Designing a minibinder against Cad96Ca

A lone tryptophan sits among the phenylalanines of a mostly helical surface on the tyrosine kinase receptor Cad96Ca from the spider Araneus ventricosus. This hydrophobic patch, bordered by charged residues, was the site for a 73-residue minibinder. All structures and binding outcomes here were predicted by computer, and none was measured in an assay.

Target sequence: MAPEAIEKQRFNIFTDVWSFGVFMWEVFKLGKEPYPEIRNADILQFLKLGYRLEQPHCTKAWYDIMFSCWNIQPRARPRFKELVQKIEVVMEADCTYTVLS

Starting binder: SEQRKLVMAVMPIVVPLLRRYDEYDDDDDDDDDDTSRRLRAFMSEILKLLRKGGSSESLIIAIFALVRAFRRR

Co-folded model of the target and the binder:
Amino acid sequence: MAPEAIEKQRFNIFTDVWSFGVFMWEVFKLGKEPYPEIRNADILQFLKLGYRLEQPHCTKAWYDIMFSCWNIQPRARPRFKELVQKIEVVMEADCTYTVLS
Amino acid sequence: SEQRKLVMAVMPIVVPLLRRYDEYDDDDDDDDDDTSRRLRAFMSEILKLLRKGGSSESLIIAIFALVRAFRRR
Repeated sequence: MAPEAIEKQRFNIFTDVWSFGVFMWEVFKLGKEPYPEIRNADILQFLKLGYRLEQPHCTKAWYDIMFSCWNIQPRARPRFKELVQKIEVVMEADCTYTVLS
Repeated sequence: SEQRKLVMAVMPIVVPLLRRYDEYDDDDDDDDDDTSRRLRAFMSEILKLLRKGGSSESLIIAIFALVRAFRRR
């Protein structure tokens, strides 16, 4: 959940982008809960301090996509159109590598 | 890797949903809410399957079944 959704109950396309980034992380973690050692009341402060979910078992290219969704500034987050482009590039590169190996 | 197989199964469904967000830049009607609801519903169902556990092969089969059911809607 984006910081502004927790703090201000603000829900919009920018908070949807944040939630999508967390979803990507959860898929790579095979459904594990994010922030398992942090109480719900403490999550907002954790994020305001600049801490983020750590890179799961994935390439840096995949992590860069999900990490870009977690900018504290909502307007600095990528739009979904930009996310589509980034995802398609990384998927295409992974497919090429898999075919050769 | 199991994670790569899951991602390659999930993202082809997710990408079209994400692409539809750009079609509502004009705020002409409430289709934006429908697209957002569909994306959130799909993500929720995927996470439910992942949290049930099991072998990676059984999860992939269940995800493909969910993908097929979602495309019919």

The starting binder laid two helices across the site. Helix 1 ran from the target's F28 and W62, past M91 and V84, to F80. Helix 2 covered the target's D16, F20, F23 and E26. Each variant was made from the best design so far and compared with it, and all mutations were in the binder.

1. With D32->E and I46->T, the modelled interaction stayed about the same, and neither was kept. Threonine in helix 2 still lay against the target's F23, as isoleucine had, suggesting that this contact tolerated a smaller, more polar branched side chain. In the loop, D32 had no steady partner, and glutamate only grazed the target's I13.

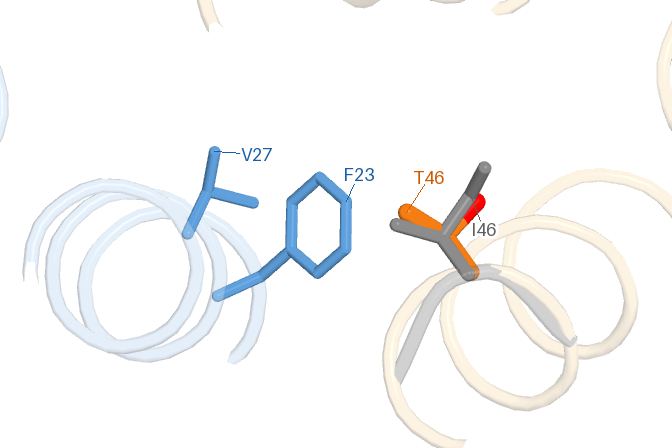
I46->T near the target's F23 and V27, with the old side chain in gray, the new one in orange and target residues in blue. Throughout, dashed lines are the polar contacts of just the one model drawn; the text goes by what most predictions agree on, which may be fewer bonds.

2. D22->Q and R51->N made the modelled interaction much weaker and were dropped. D22 had rested against the target's K81, while R51 had formed a salt bridge with the target's E26 and a hydrogen bond to the G31 backbone. The variant could not be placed reliably. Removing a charge at each end of the interface may have been the cause, but the two effects could not be separated.

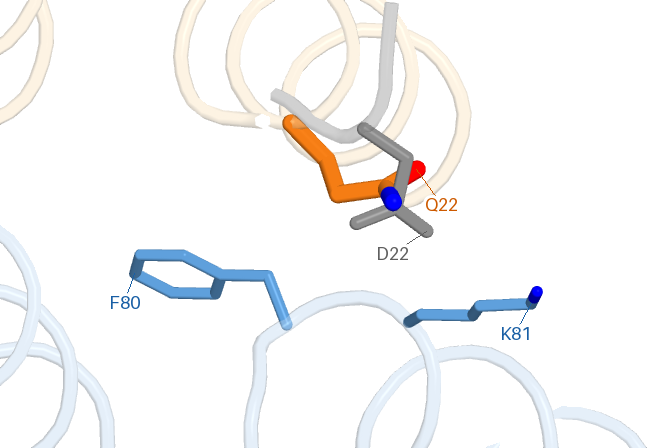
D22->Q beside the target's F80 and K81.

3. M11->R together with M43->R sharply weakened the modelled interaction, and both were discarded. M11 had touched the target's W62, I87 and M91, and M43 had covered its F20 and F23. No trustworthy placement emerged. Burying charged groups against such greasy surfaces is costly, which probably explains the loss.

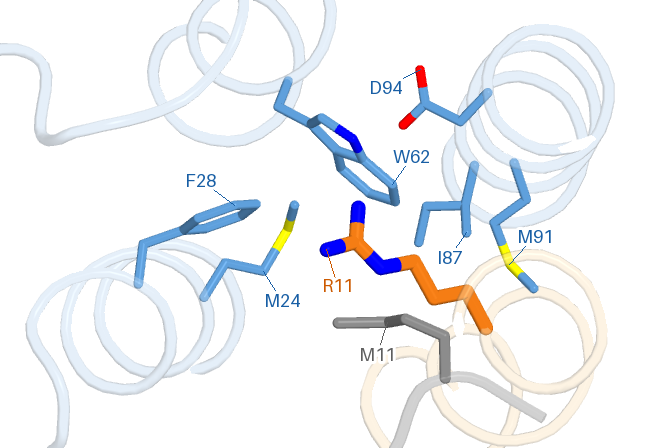
M11->R laid onto the earlier design's pose, among the target's F28, W62, I87 and M91.

4. Q3->P and T35->R gave a stronger modelled interaction, and this became the best design so far. Proline kept glutamine's contacts with the target's F28 and L30, and position 35 had no steady partner before or after, so the contacts did not explain the gain. Proline is nonpolar and tolerated in a helix's first turn, which may have suited this spot.

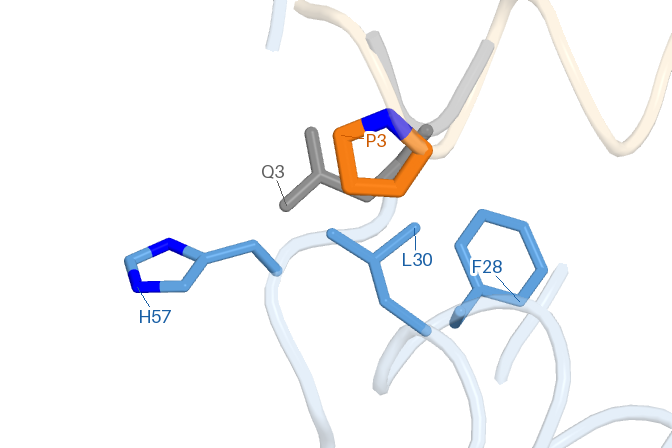
Q3->P near the target's F28 and L30.

5. After D22->I alone, the modelled interaction was weaker, so aspartate stayed. Both side chains touched the target's F80 and K81, but isoleucine lost the hydrogen bond that D22 now made to the K81 backbone. A short carboxylate can accept a bond from an exposed backbone amide, and hydrocarbon contact apparently could not replace that.

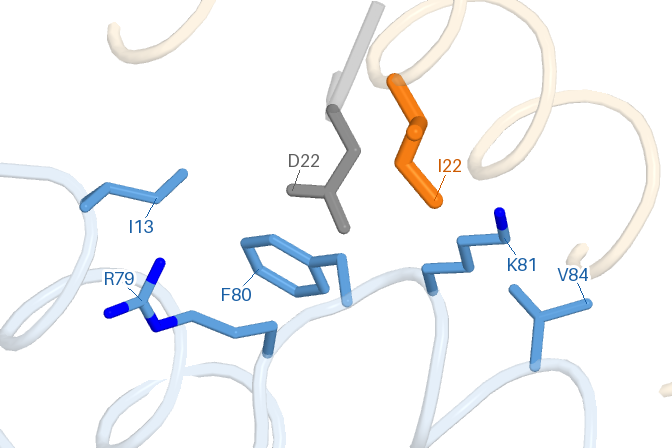
D22->I beside the target's R79, F80 and K81.

6. Y21->L and M43->Y left the modelled interaction essentially unchanged and were not retained. Leucine kept the contact with the target's F80 but gave up I13 and the hydrogen bond to D16. The binder's R40 also lost its salt bridge to that aspartate. Tyrosine at 43 covered the target's F20 and F23 and reached S19, so a gain there may have offset the losses.

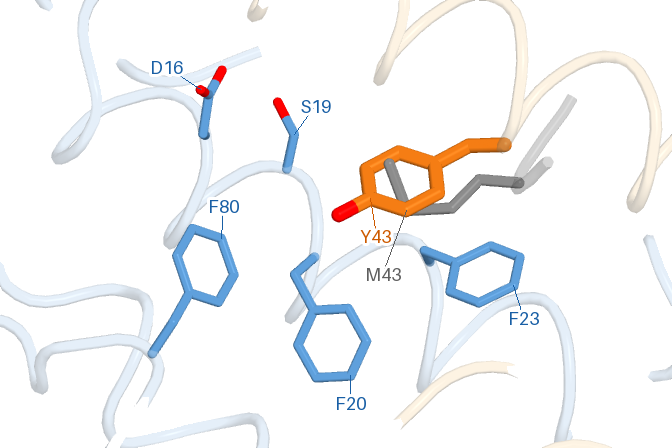
M43->Y near the target's S19, F20 and F23.

7. The pair V10->L and M43->N weakened the modelled interaction and was set aside. Leucine in helix 1 added the target's V27 to the existing F23 contact. Asparagine still touched F23 but no longer reached the target's F20. A short polar amide is a poor cover for aromatic rings, making it the likelier cause, although it was not tested alone.

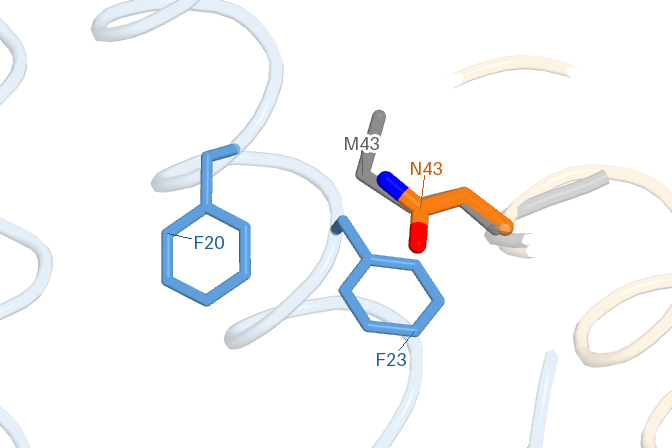
M43->N beside the target's F20 and F23.

8. L47->V made no real difference to the modelled interaction, and leucine remained. Valine touched the same target residues, F23 and E26, while the binder's R40 and M43 picked up the target's F11 and S19, respectively. The extra length of leucine seemed unnecessary at this point on helix 2.

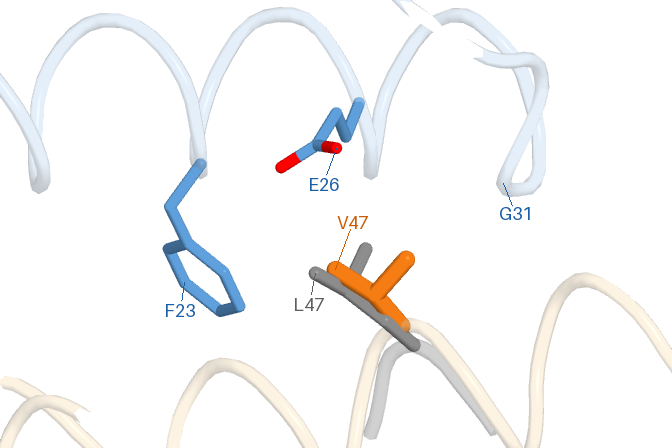
L47->V near the target's F23, E26 and G31.

9. With V15->F and S36->Q, the modelled interaction became weaker, and neither was carried forward. Valine had touched only the target's V84, whereas phenylalanine spread onto I87, E88 and M91 as well. Glutamine merely brushed the target's D16, to which serine had been hydrogen bonded. The lost bond or crowding by the ring may have outweighed the broader contact.

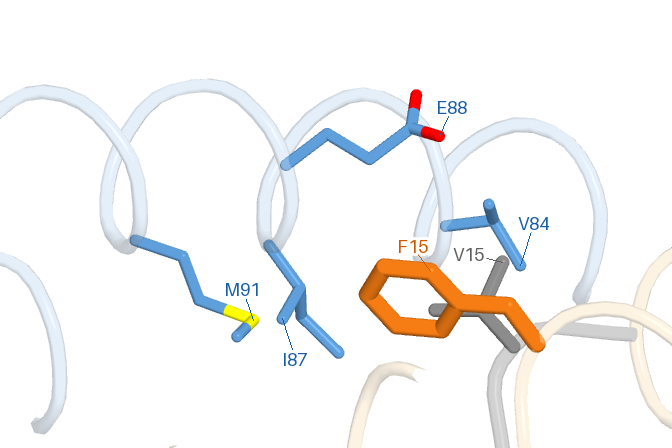
V15->F among the target's V84, I87, E88 and M91.

10. R19->I and L47->Y produced a weaker modelled interaction and were dropped. Isoleucine traded a salt bridge with the target's E88 for contact with V84. Tyrosine left the target's F23 and lay against E26 and G31, and the binder's R51 lost its salt bridge to E26. The loss of charge pairing along the rim was a plausible cause.

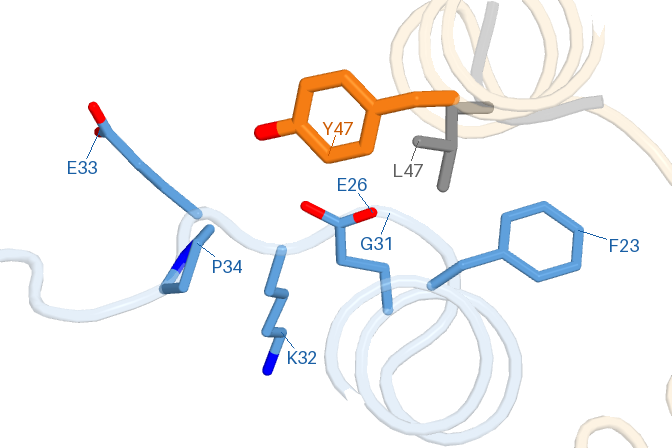
L47->Y near the target's F23, E26, G31 and E33.

11. M11->L and L18->F strengthened the modelled interaction, and both were kept. The binder shifted on the site. Position 11 moved off the target's F20, I87 and M91 and onto V27 and F28, while keeping W62. The binder's M8 likewise left the target's M91 for F28 and W62. F18 retained the target's F20 and F80 but not V84. Helix 1 may have sat better around the tryptophan, though neither mutation could be credited alone.

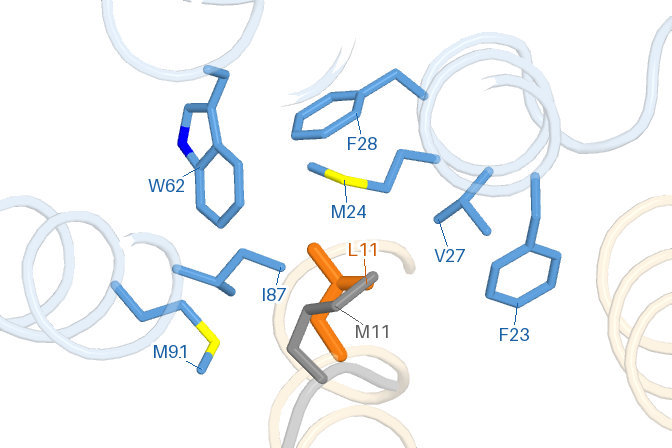
M11->L among the target's V27, F28, W62, I87 and M91.

12. Under D25->S and L47->V, the modelled interaction grew stronger, giving a new best design so far. Serine in the acidic loop met the target's I13, where aspartate had no steady partner. Valine kept the target's F23 and E26 and exchanged V27 for G31, and the binder's D22 regained its bond to the target's K81 backbone. Since L47->V had been neutral in variant 8, the gain may have come from serine or from the shifted pose.

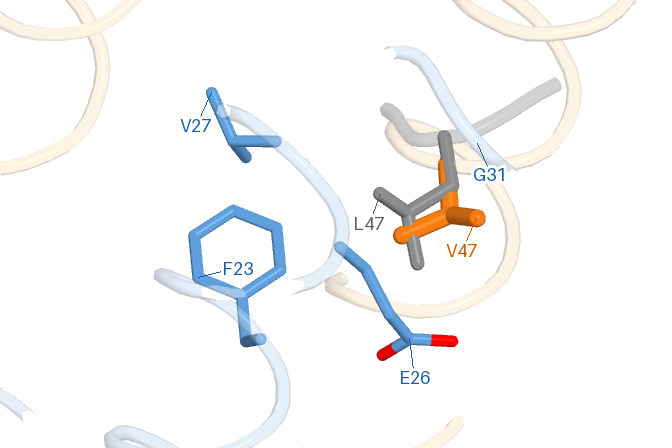
L47->V near the target's F23, E26, V27 and G31.

13. P12->A by itself led to a stronger modelled interaction and was carried forward. Proline had leaned on the target's M91, which alanine hardly reached, and the binder's V10 gained the target's V27 as a few peripheral contacts disappeared. Proline in mid-helix breaks backbone hydrogen bonding, so the benefit probably came from a more regular helix 1.

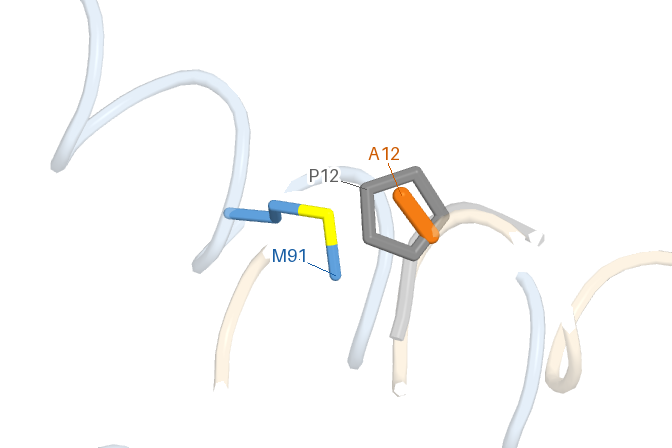
P12->A beside the target's M91.

14. D22->F with L39->W weakened the modelled interaction, and both were discarded. Phenylalanine touched the target's D16 and F80 but could not make aspartate's hydrogen bonds to the F80 and K81 backbone. Position 39 in helix 2 moved from the target's D16 to F20, and the binder's Y21 lost I13 and its bond to D16. The bulky rings appeared to disrupt this polar corner.

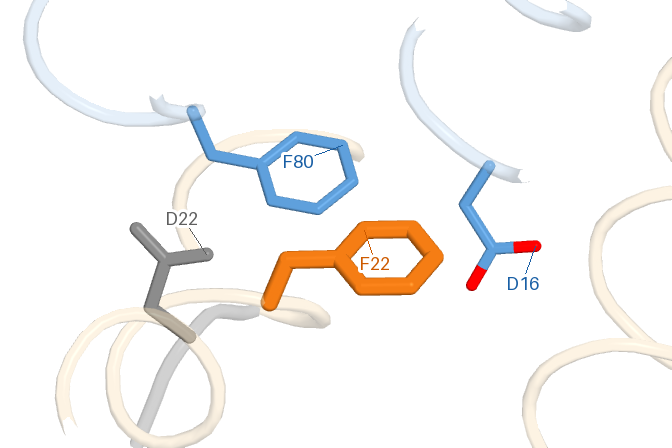
D22->F near the target's D16 and F80, with the old binder laid onto the new pose.

15. When V14->G was tried, the modelled interaction got weaker, so valine was retained. It had rested on the target's F23, whereas glycine made no steady contact. Removing the side chain probably left a gap over the ring, and glycine's flexibility may also have loosened helix 1.

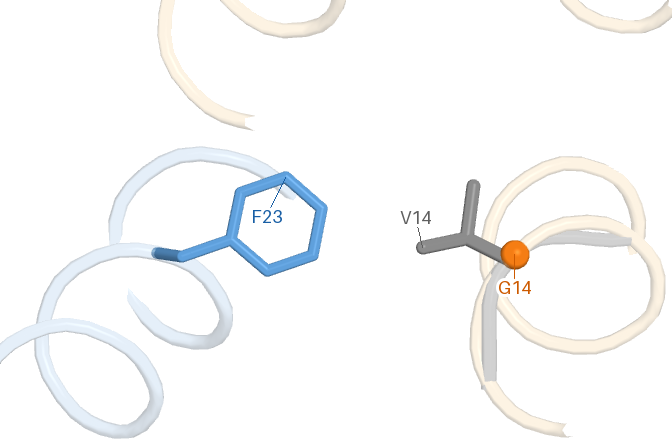
V14->G beside the target's F23.

16. D32->M and L50->F had little effect on the modelled interaction and were not adopted. Methionine in the loop touched the target's N12, where aspartate had skimmed F11. Phenylalanine near the end of helix 2 met the target's V27 and L30 just as leucine had, while the binder's V10 lost V27. This edge seemed to accept either hydrophobic shape.

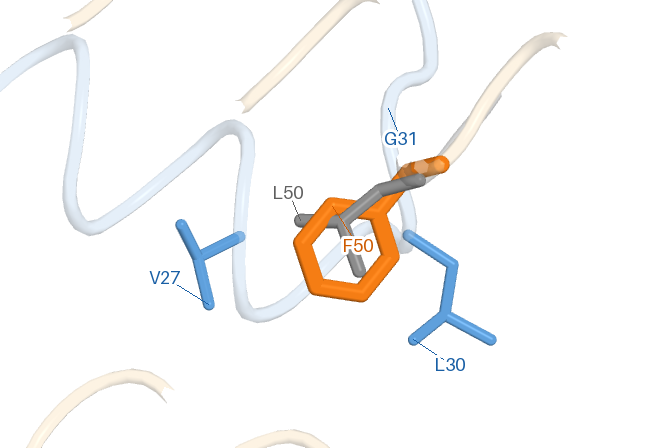
L50->F near the target's V27, L30 and G31.

17. Following V7->I and M8->R, the modelled interaction held level, and neither was kept. Isoleucine added the target's L30 to V27 and F28. Arginine left the target's F28 and W62 for C95. Position 8 may have been close enough to the edge for a charged side chain to turn away from the aromatic rings.

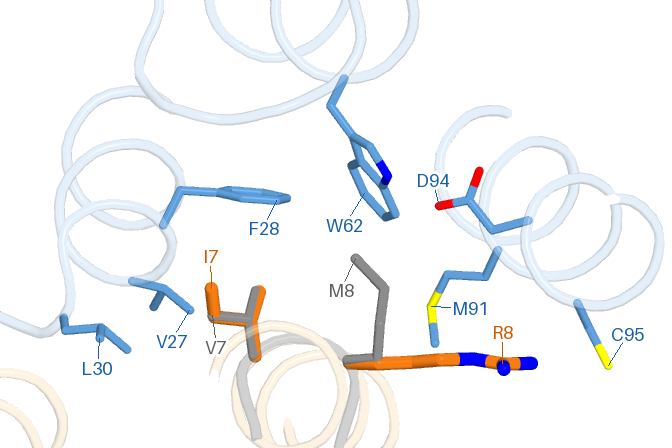
V7->I and M8->R near the target's V27, F28, L30, W62 and C95.

18. F18->L and D22->I resulted in a weaker modelled interaction and were dropped. Leucine kept the target's F20 but lost F80. Isoleucine touched F80 but gave up R79 and the hydrogen bonds to the target's backbone. Because D22->I had been unfavorable alone in variant 5, it was the likelier cause.

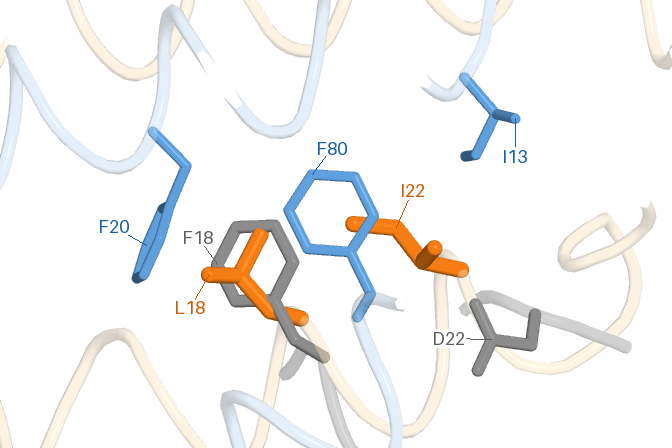
D22->I and F18->L near the target's I13, F20 and F80, with the old binder laid onto the new pose.

19. Combining M8->R with F18->L left the modelled interaction about where it was, and neither was retained. Arginine again moved off the target's F28 and W62, this time to M91 and C95. Leucine reached the target's F20 and F80, as phenylalanine had. With D22 intact, position 18 apparently did not need an aromatic ring.

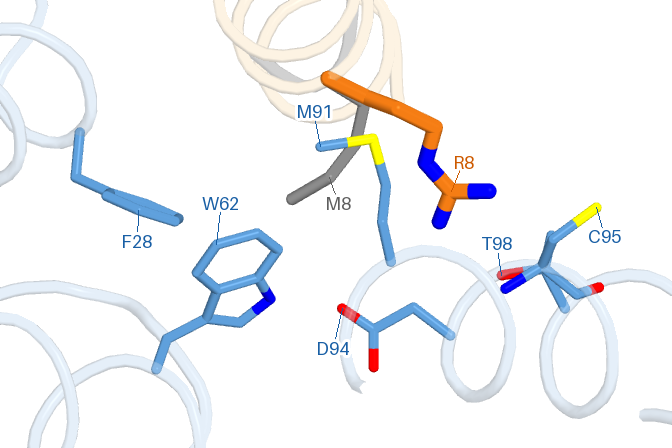
M8->R near the target's F28, W62, M91 and C95.

The best design overall was variant 13, carrying Q3->P, M11->L, P12->A, L18->F, D25->S, T35->R and L47->V. Its modelled interaction was much stronger than that of the starting binder, and its interface was predicted with confidence.

Final binder: SEPRKLVMAVLAIVVPLFRRYDEYSDDDDDDDDDRSRRLRAFMSEIVKLLRKGGSSESLIIAIFALVRAFRRR

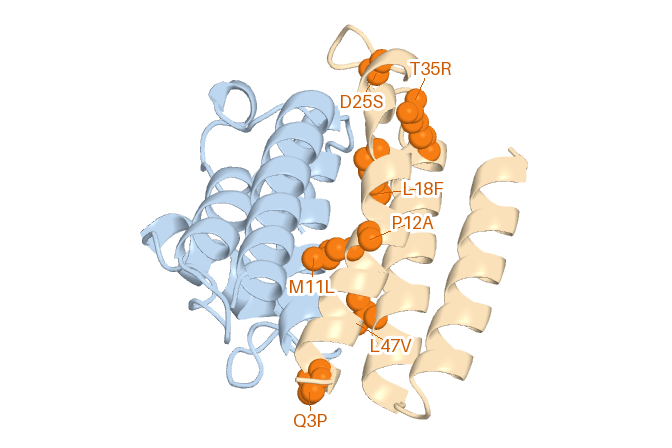
The final complex, with the target in pale blue, the binder in pale orange and side chains that differ from the start as orange spheres.

The predictions favored a hydrophobic core supplied by both binder helices. On helix 1, V7, M8 and L11 covered the target's V27, F28 and W62, V14 met F23, V15 met V84 and I87, and phenylalanine or leucine at 18 covered F20 and F80. On helix 2, position 43 suited a long or aromatic uncharged side chain over the target's F20 and F23, while 46, 47 and 50 tolerated modest changes in size.

Around that core, the predictions favored polar partners, most clearly the binder's D22 against the backbone of the target's F80 and K81. In the final design, the binder's Y21 and S36 hydrogen bonded to the target's D16, and its R4, R19 and R51 paired with the target's D94, E88 and E33, respectively. Proline in the middle of helix 1, glycine at 14 and replacement of D22 were best avoided. So, on the less certain evidence of paired mutations, were buried charges at 11 and 43, a short polar residue at 43, and larger side chains that came at the cost of the rim's hydrogen bonds and salt bridges.